A nanobody against a HEAT repeat protein from Bacteroidota

The surface this nanobody covers is a largely helical face of a HEAT repeat protein from Bacteroidota, where glutamates lie beside aromatic and aliphatic side chains. All structures and outcomes described here are computer predictions, with nothing measured at the bench.

The target, possibly one domain of a larger protein: MCIDKVLSDIIAIKNGFQHILDGADGILSTYSKEQCFEFALELFKHEAYQARMLATTVLGRLATTNDDALYFLKEQVSTDENWRVQEMLAKAFDEVCKRRGYEMSLSLIEEWINDDNRM

The starting nanobody: QVQLVESGGGLVQAGGSLRLSCAASGFTSGIYITHWYRQAPGKEREWVAAIYSITGSTHYADSVKGRFTISRDNAKNTVYLQMNSLKPEDTAVYYCNVEQLRRRGYFENYWGQGTQVTVSS

In silico complex, binder last:
């Protein structure tokens, strides 16, 4: 799978998020977790909000087991002013909660949601 | 402590080639991005190219795309900038920069001292 091809395909689509989810699934099934993390960092630098949505989705899947990805979502992605990126961030936090367990994940999600600097 | 040393600069005629090197020490692994920047006299520092440590993904400024190639030798912990079809406009001090991902999602930046490239017409 070519990242440039995925990127060009998702940028062509203005509404919805299923194409973003499908792109993330393709990336995560093709590359190692470390490669996926670096691709997500690269995608998050892109000017297109769809690329940053894709980065957020990939980071969210990695953050279920990788704390550096989780902190990147909390500290960097949370500052993105695009509402679609913030919607993907909320989905990413929900995935972390489901995968890491209720006690710790719920506390982390409430902390991030209640940070009024983000919304 | 991360240290970066550029080399390979010099005087070359227009149309010629040079290969710059950036040798890094003080780190061994993880996610980081190595960049080349350049600064001509009286101008702001300009981004030139980048290479990602894990995927090897490369990016170039439009002004150098097709002429410059960034590459990495992991065994030597060295990043190269092959500069072909050089123009007088490429004359600048070239700087190596490493943008390293640290804990908690923050990046730290390290800079070399620069190497002079002069392209005569």
């Amino acid at each position: 799978m070519c990242i440039d091809k995925v990127l060009s395909d998702i940028i062509a689509i203005k509404n919805g998020f299923q194409h973003i989810l499908d792109g993330a699934d393709g990336i995560l099934s093709t590359y190692s977790k470390e490669q996926c993390f670096e691709f997500a960092l690269e995608l998050f630098k892109h000017e297109a909000y769809q690329a940053r949505m894709l980065a957020t989705t990939v980071l969210g899947r990695l953050a279920t087991t990788n704390d550096d990805a989780l902190y990147f979502l909390k500290e960097q992605v949370s500052t993105d002013e695009n509402w679609r990126v913030q919607e993907m961030l909320a989905k990413a936090f929900d995935e972390v909660c489901k995968r890491r367990g209720y006690e710790m994940s719920l506390s982390l999600i409430e902390e991030w949601i209640n940070d009024d600097n983000r919304m | 402590q991360v240290q970066l040393v550029e080399s390979g600069g010099g005087l070359v005629q227009a149309g010629g080639s040079l290969r710059l090197s950036c040798a890094a020490s003080g780190f061994t692994s993880g996610i980081y991005i190595t960049h080349w920047y350049r600064q001509a006299p009286g101008k702001e520092r300009e981004w030139v190219a980048a290479i990602y440590s894990i995927t090897g993904s490369t990016h170039y400024a439009d002004s150098v795309k097709g002429r410059f190639t960034i590459s990495r030798d992991n065994a030597k912990n060295t990043v190269y900038l092959q500069m072909n079809s050089l123009k007088p406009e490429d004359t600048a001090v070239y700087y190596c920069n490493v943008e390293q991902l640290r804990r908690r999602g923050y990046f730290e930046n390290y800079w070399g001292q620069g190497t002079q490239v002069t392209v005569s017409s």

Residues are numbered sequentially along each chain, without an antibody numbering scheme. Every replacement is in the nanobody, whose binding loops are CDR1, CDR2 and CDR3. Each mutant is built from and compared with the template, meaning the best design so far.

The first mutant combines T55S in CDR2 with E99G in CDR3, and computed binding goes down sharply. In the template, Thr55 rests against the target's Gln35, Glu38 and Phe39 and hydrogen-bonds to Glu38, while Glu99 forms a salt bridge with the target's Lys45. Serine keeps the hydroxyl but loses a methyl group, and glycine cannot pair with a charge. The mutant has no reliable docked position, so its new contacts are unknown, and either loss could matter.

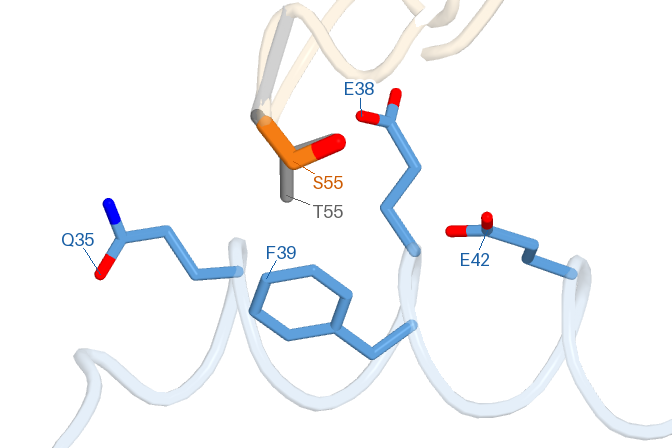
T55S laid onto the template's pose near target Gln35, Glu38 and Phe39, with the old side chain gray, the new one orange and target residues blue. These views use one predicted model apiece and draw its polar contacts as dashes; the text follows the consensus of the predictions, so the two can differ.

With I31R and E99W, computed binding drops steeply. Ile31 in CDR1 normally lies against the target's Phe37, Glu38 and Leu41. Arginine brings a charge to that partly greasy patch, and tryptophan gives up the salt bridge to the target's Lys45. Both are plausible costs, though no dependable complex emerges to check them against.

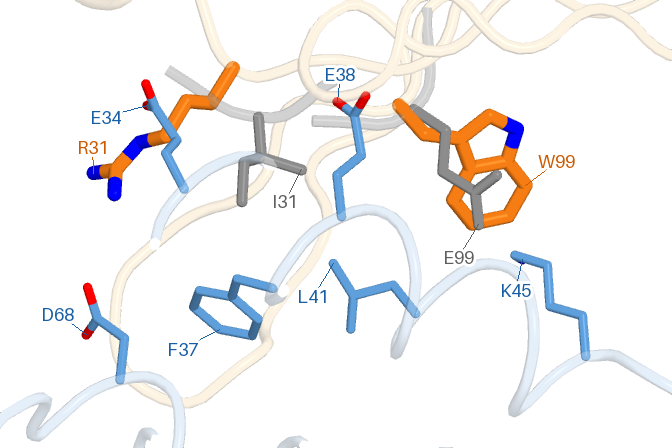
I31R and E99W overlaid on the template's pose, with target Phe37, Glu38, Leu41 and Lys45.

Next come I54P and S57N, both in CDR2, and computed binding falls a long way. Ile54 touches the target's Glu34, Gln35 and Glu38 and makes a backbone hydrogen bond to Glu38, while Ser57 hydrogen-bonds to the target's Glu42. Proline has no backbone NH to offer a carboxylate, which may be why the mutant cannot be placed with confidence. A contribution from asparagine remains possible.

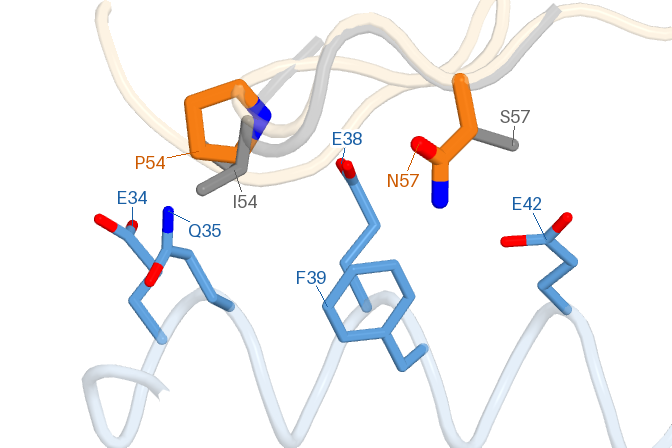
I54P and S57N in the template's pose, beside target Glu34, Gln35, Glu38 and Glu42.

R104K and G105Y in CDR3 send computed binding far down. Arg104 leans on the target's Tyr71, and the backbone of Gly105 hydrogen-bonds to the target's Gln76. Lysine keeps the charge but lacks the flat guanidinium group that suits an aromatic neighbor, and tyrosine restricts the backbone more than glycine does. The binding mode becomes uncertain, so these are only inferences.

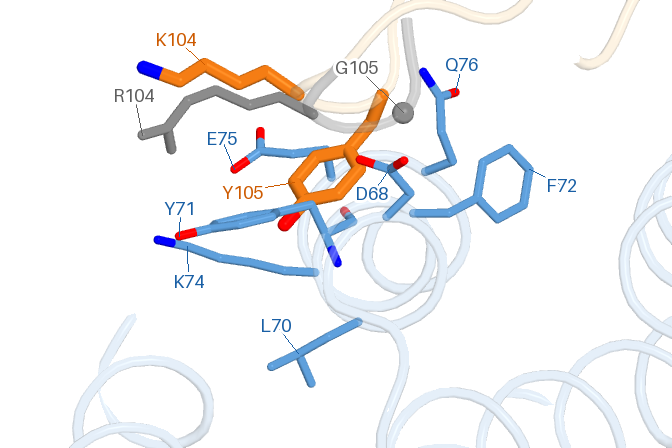
R104K and G105Y superimposed on the template near target Tyr71, Phe72 and Gln76.

For I33S in CDR1 with R103Y in CDR3, computed binding goes down by a wide margin. Ile33 only grazes the target's Lys45, Arg103 does the same to the target's Asp68, and the mutant yields no trustworthy pose. Such faint contacts do not explain the result.

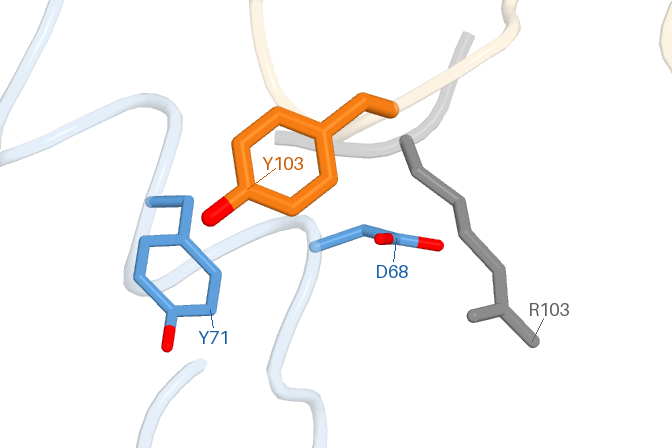
R103Y placed on the template's pose, with target Asp68 and Tyr71.

The pair S57R and H59N changes CDR2, and computed binding goes up sharply. Where Ser57 offered a hydrogen bond to the target's Glu42, Arg57 forms salt bridges with both Glu42 and Asp4 and lies along the target's Phe39 and Glu42. Asn59 keeps the histidine's hydrogen bond to Glu42 but loses its close packing there. In CDR3, Arg104 gains a hydrogen bond to the target's Tyr71, and Phe107 gains contact with the target's Phe72. A long cationic side chain between acidic groups is the likeliest explanation, although neither replacement is tested alone. Both carry forward in the new template.

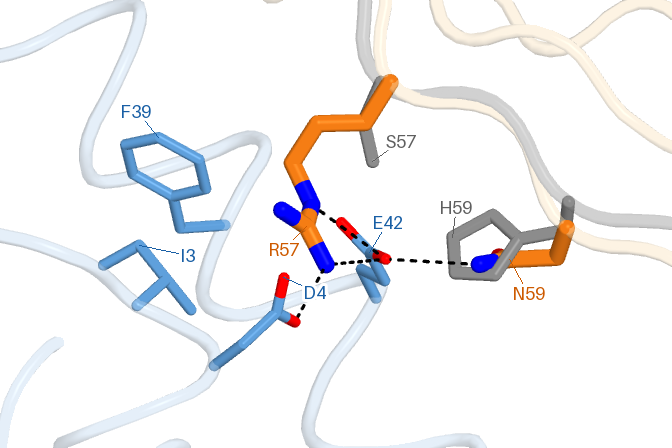
S57R and H59N with target Ile3, Asp4, Phe39 and Glu42.

When S53H and F107T are made on this template, computed binding declines heavily. Ser53 in CDR2 hydrogen-bonds to the target's Glu38 through both backbone and side chain, and Phe107 covers the target's Leu41 and Phe72. Histidine may crowd the first site and threonine may underfill the second, but no firm placement is found.

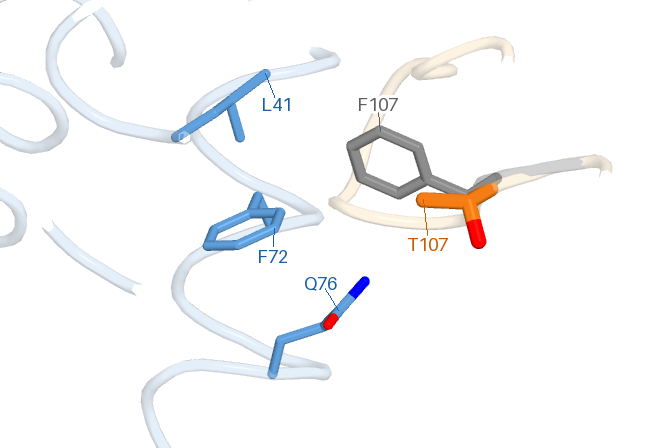
F107T laid onto the template's pose by target Leu41, Phe72 and Gln76.

Y52S together with T55L lowers computed binding greatly. The ring of Tyr52 in CDR2 lies across the target's Glu38 and Glu42, a span that serine is too short to cover. Leucine exchanges the hydroxyl of Thr55 for more hydrocarbon. With the mutant's position unresolved, this pair cannot tell us how either replacement behaves on its own.

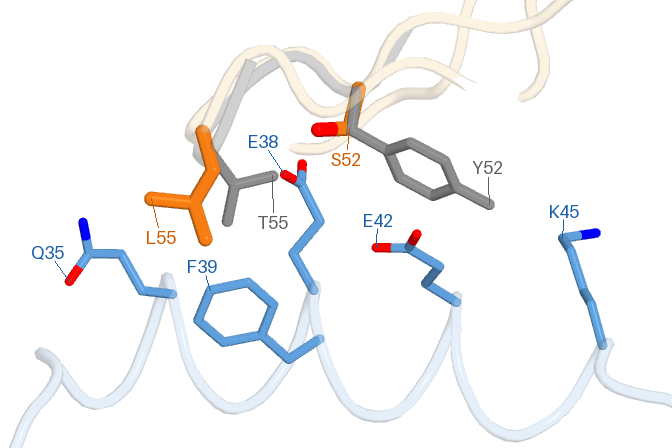
Y52S and T55L overlaid on the template, with target Gln35, Glu38, Phe39 and Glu42.

After T55N and G105N, computed binding is much lower. Asparagine puts a polar amide where Thr55 meets the target's Gln35 and Phe39, perhaps a poor match for the aromatic ring. Gly105 now only brushes the target's Asp68, Tyr71 and Phe72, so any cost there may involve loop shape. No convincing complex is available to decide.

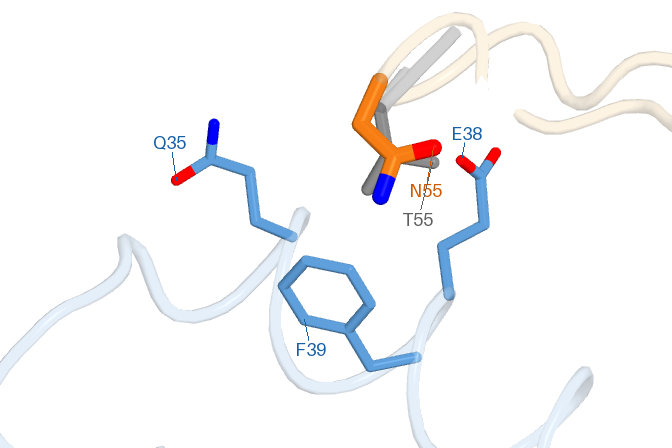
T55N in the template's pose, next to target Gln35, Glu38 and Phe39.

Y52H and F107L make the next mutant, and computed binding goes down a great deal. Histidine offers a smaller ring to the target's Glu38 and Glu42, and leucine offers less surface than phenylalanine to the target's Leu41 and Phe72. Although both changes look conservative, the nanobody no longer settles in a clear orientation, which suggests that at least one site needs a close fit.

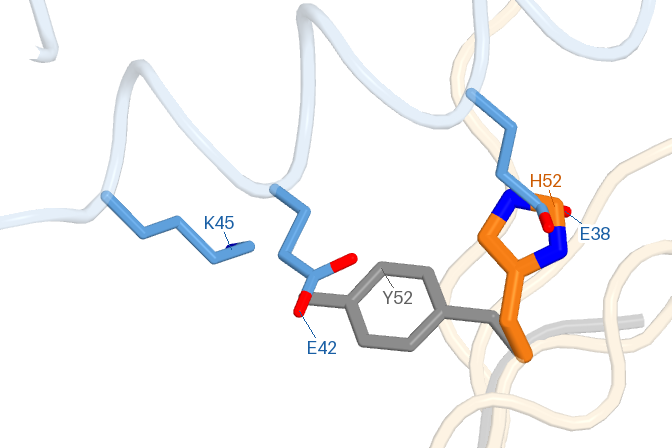
Y52H superimposed on the template near target Glu38, Glu42 and Lys45.

With G30W and I31Y in CDR1, computed binding falls steeply. Gly30 hardly reached the target's Glu34, whereas Trp30 meets the target's Phe37 and hydrogen-bonds to its Asp68. The nanobody's new Tyr31 keeps the isoleucine's contacts with Phe37 and Glu38, trades Glu34 for Leu41 and adds a hydrogen bond to Glu38. Leu101 also reaches Asp68. However, Ser53 loses its side-chain hydrogen bond to Glu38, and Arg104 loses its bonds to the target's Asp68 and Tyr71. The larger rings seem to make their contacts at the expense of the other loops.

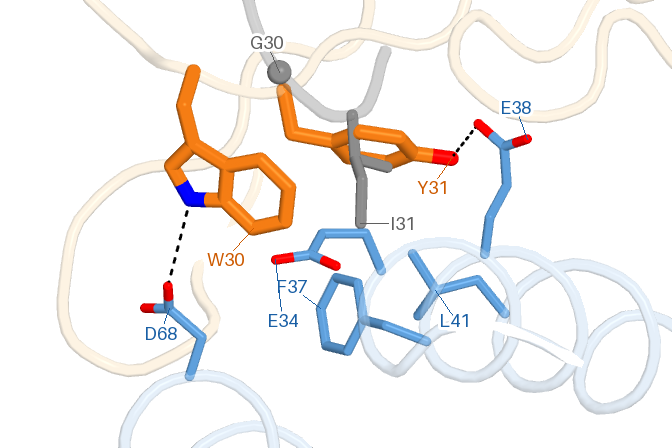
G30W and I31Y among target Glu34, Phe37, Glu38, Leu41 and Asp68.

Y52H returns, now with R103K, and computed binding drops markedly. Lysine preserves the charge of an arginine that only skims the target's Asp68, so suspicion falls mainly on the loss of Tyr52 against the target's Glu38 and Glu42. The mutant lacks a credible pose, however, and an effect of lysine on CDR3 cannot be excluded.

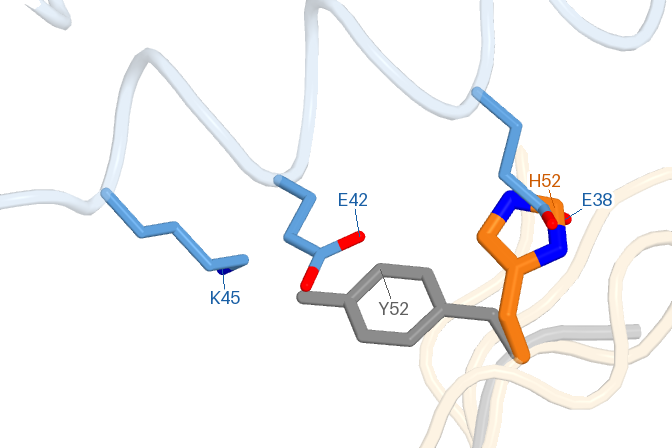
Y52H placed on the template's pose beside target Glu38, Glu42 and Lys45.

T55I and R102G take computed binding far down. Ile55 keeps the threonine's contacts with the target's Gln35, Glu38 and Phe39 and its backbone hydrogen bond, losing the side-chain bond to Glu38. Arg102 had only a glancing contact with the target's Asp68, and glycine has no lasting one. Elsewhere, Gly105 gains a backbone bond to the target's Gln76, but Ile31 leaves Glu38 and Arg104 loses its bonds to the target's Asp68 and Tyr71. A more flexible CDR3 may have shifted, though the two replacements cannot be separated.

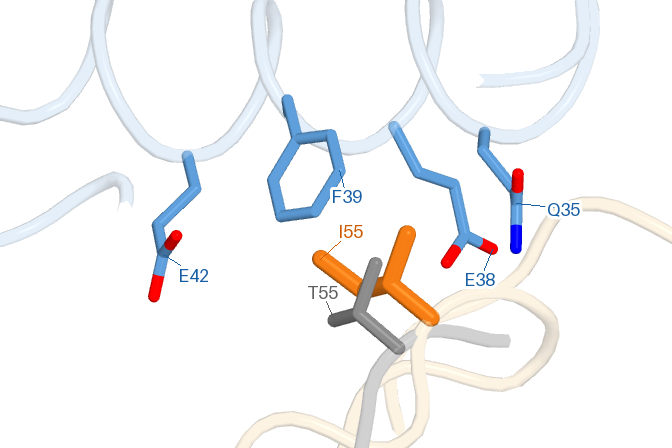
T55I with target Gln35, Glu38, Phe39 and Glu42.

For Y52F and I54H, the outcome is a large fall in computed binding. Phenylalanine keeps the ring that faces the target's Glu38 and Glu42 but lacks the hydroxyl. Histidine puts a polar ring where Ile54 fits against the target's Glu34, Gln35 and Glu38. The docking is too uncertain to show whether the hydroxyl itself matters.

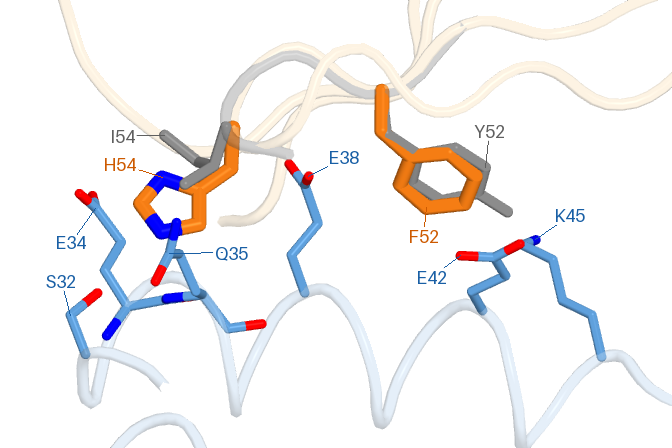
Y52F and I54H overlaid on the template, with target Glu34, Gln35, Glu38 and Glu42.

Under L101D and F107L, both in CDR3, computed binding goes down sharply. Leu101 sits against the target's Phe37, and aspartate brings a negative charge to this nonpolar contact on an already acidic face. Leucine at 107 probably covers the target's Leu41 and Phe72 less well. No well-defined complex is predicted.

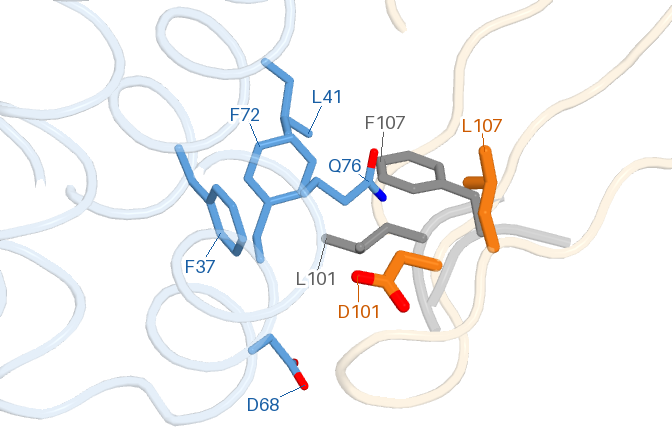
L101D and F107L in the template's pose, near target Phe37, Leu41, Asp68 and Phe72.

T55L is now paired with N59H, and computed binding goes up. Leu55 gives up the threonine's side-chain hydrogen bond and packing with the target's Glu38, but keeps the backbone bond, stays against the target's Gln35 and Phe39, and reaches the target's Tyr31. His59, the starting residue restored, hydrogen-bonds to the target's Glu42 and regains its snug contact there. Better packing at either site could explain the gain. Since leucine is tolerated here, Y52S looks the likelier cause of the earlier drop with T55L. This mutant becomes the template.

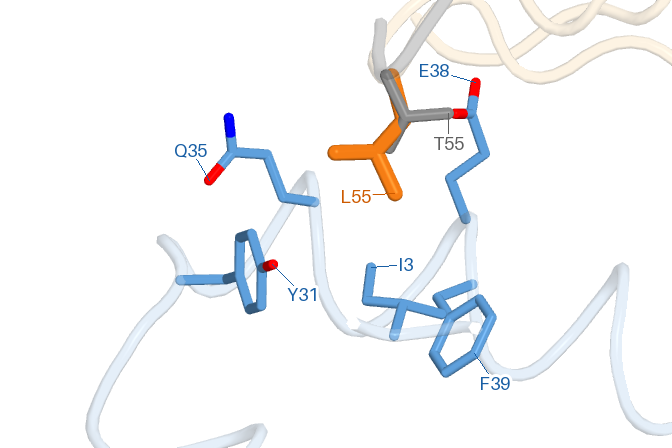
T55L with target Ile3, Tyr31, Gln35, Glu38 and Phe39.

On that template, S53G and I54L reduce computed binding severely. Glycine removes the hydroxyl that Ser53 directs at the target's Glu38, and leucine moves the branch point of the side chain facing the target's Glu34, Gln35 and Glu38. Either might unsettle the backbone's grip on Glu38, but the mutant cannot be positioned reliably.

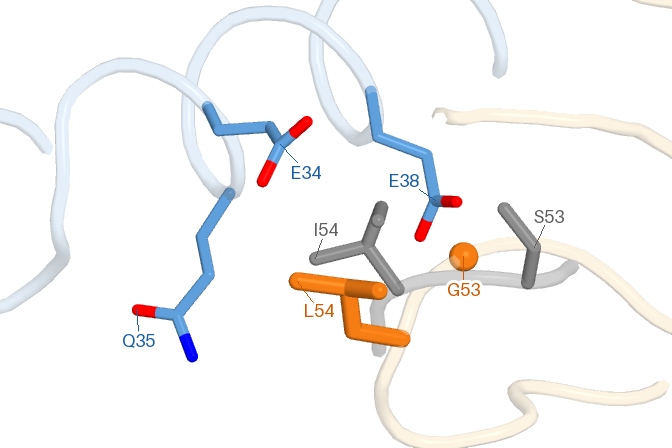
S53G and I54L laid onto the template's pose by target Glu34, Gln35 and Glu38.

With Y52T and R57L, computed binding goes down substantially. Threonine removes the ring spanning the target's Glu38 and Glu42, and leucine cannot form the arginine's salt bridges to the target's Asp4 and Glu42. The predicted placement is unreliable, and both losses may contribute.

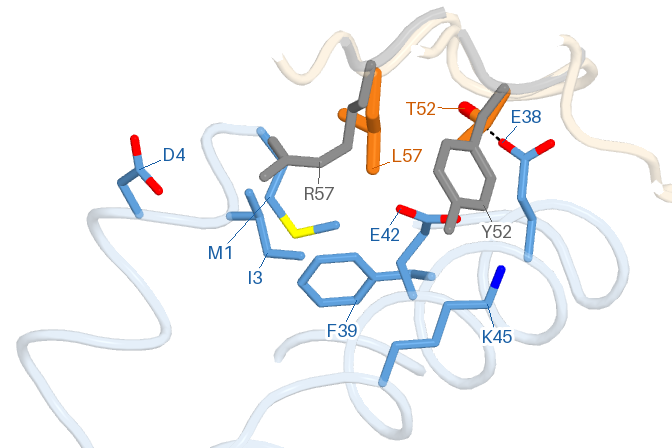
Y52T and R57L with target Asp4, Glu38, Phe39 and Glu42.

The best design overall is the template carrying T55L and S57R, with position 59 back to histidine. Its computed binding is far above that of the start, and its interface is predicted with confidence.

Its sequence: QVQLVESGGGLVQAGGSLRLSCAASGFTSGIYITHWYRQAPGKEREWVAAIYSILGRTHYADSVKGRFTISRDNAKNTVYLQMNSLKPEDTAVYYCNVEQLRRRGYFENYWGQGTQVTVSS

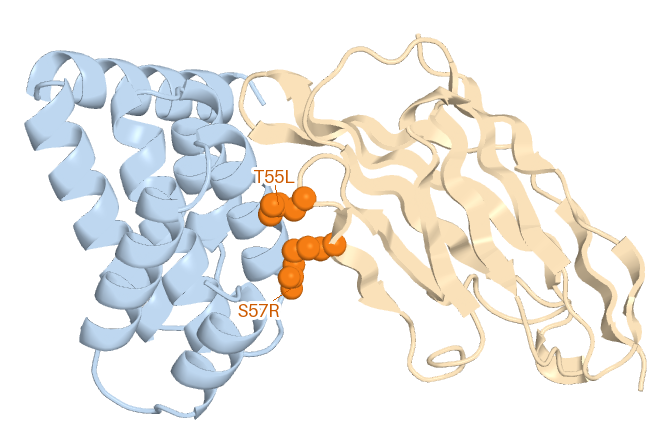
The whole final complex, with the target pale blue, the nanobody pale orange and the side chains that differ from the start as orange spheres.

The predictions favor a binder whose CDR2 wraps the target's Glu38 and Glu42. That means Ser53 and the backbone of positions 53 to 55 hydrogen-bonding to Glu38, Tyr52 across both glutamates, and isoleucine at 54. They also favor leucine at 55 against the target's Tyr31 and Phe39, arginine at 57 between the target's Asp4 and Glu42, and histidine at 59 beside Glu42. The target's Phe37, Leu41 and Phe72 suit the nonpolar Ile31, Leu101 and Phe107, while Glu99 pairs with the target's Lys45 and Arg104 engages its Asp68 and Tyr71.

The same predictions argue against replacing Tyr52, disturbing positions 53 and 54, shrinking Phe107, removing the charge at 57 or 99, putting charges against the target's Phe37, or crowding CDR1 with large rings. Even lightly touching CDR3 residues deserve caution. Because every mutant carries two replacements, these preferences are inferred from pairs and remain unconfirmed for single positions.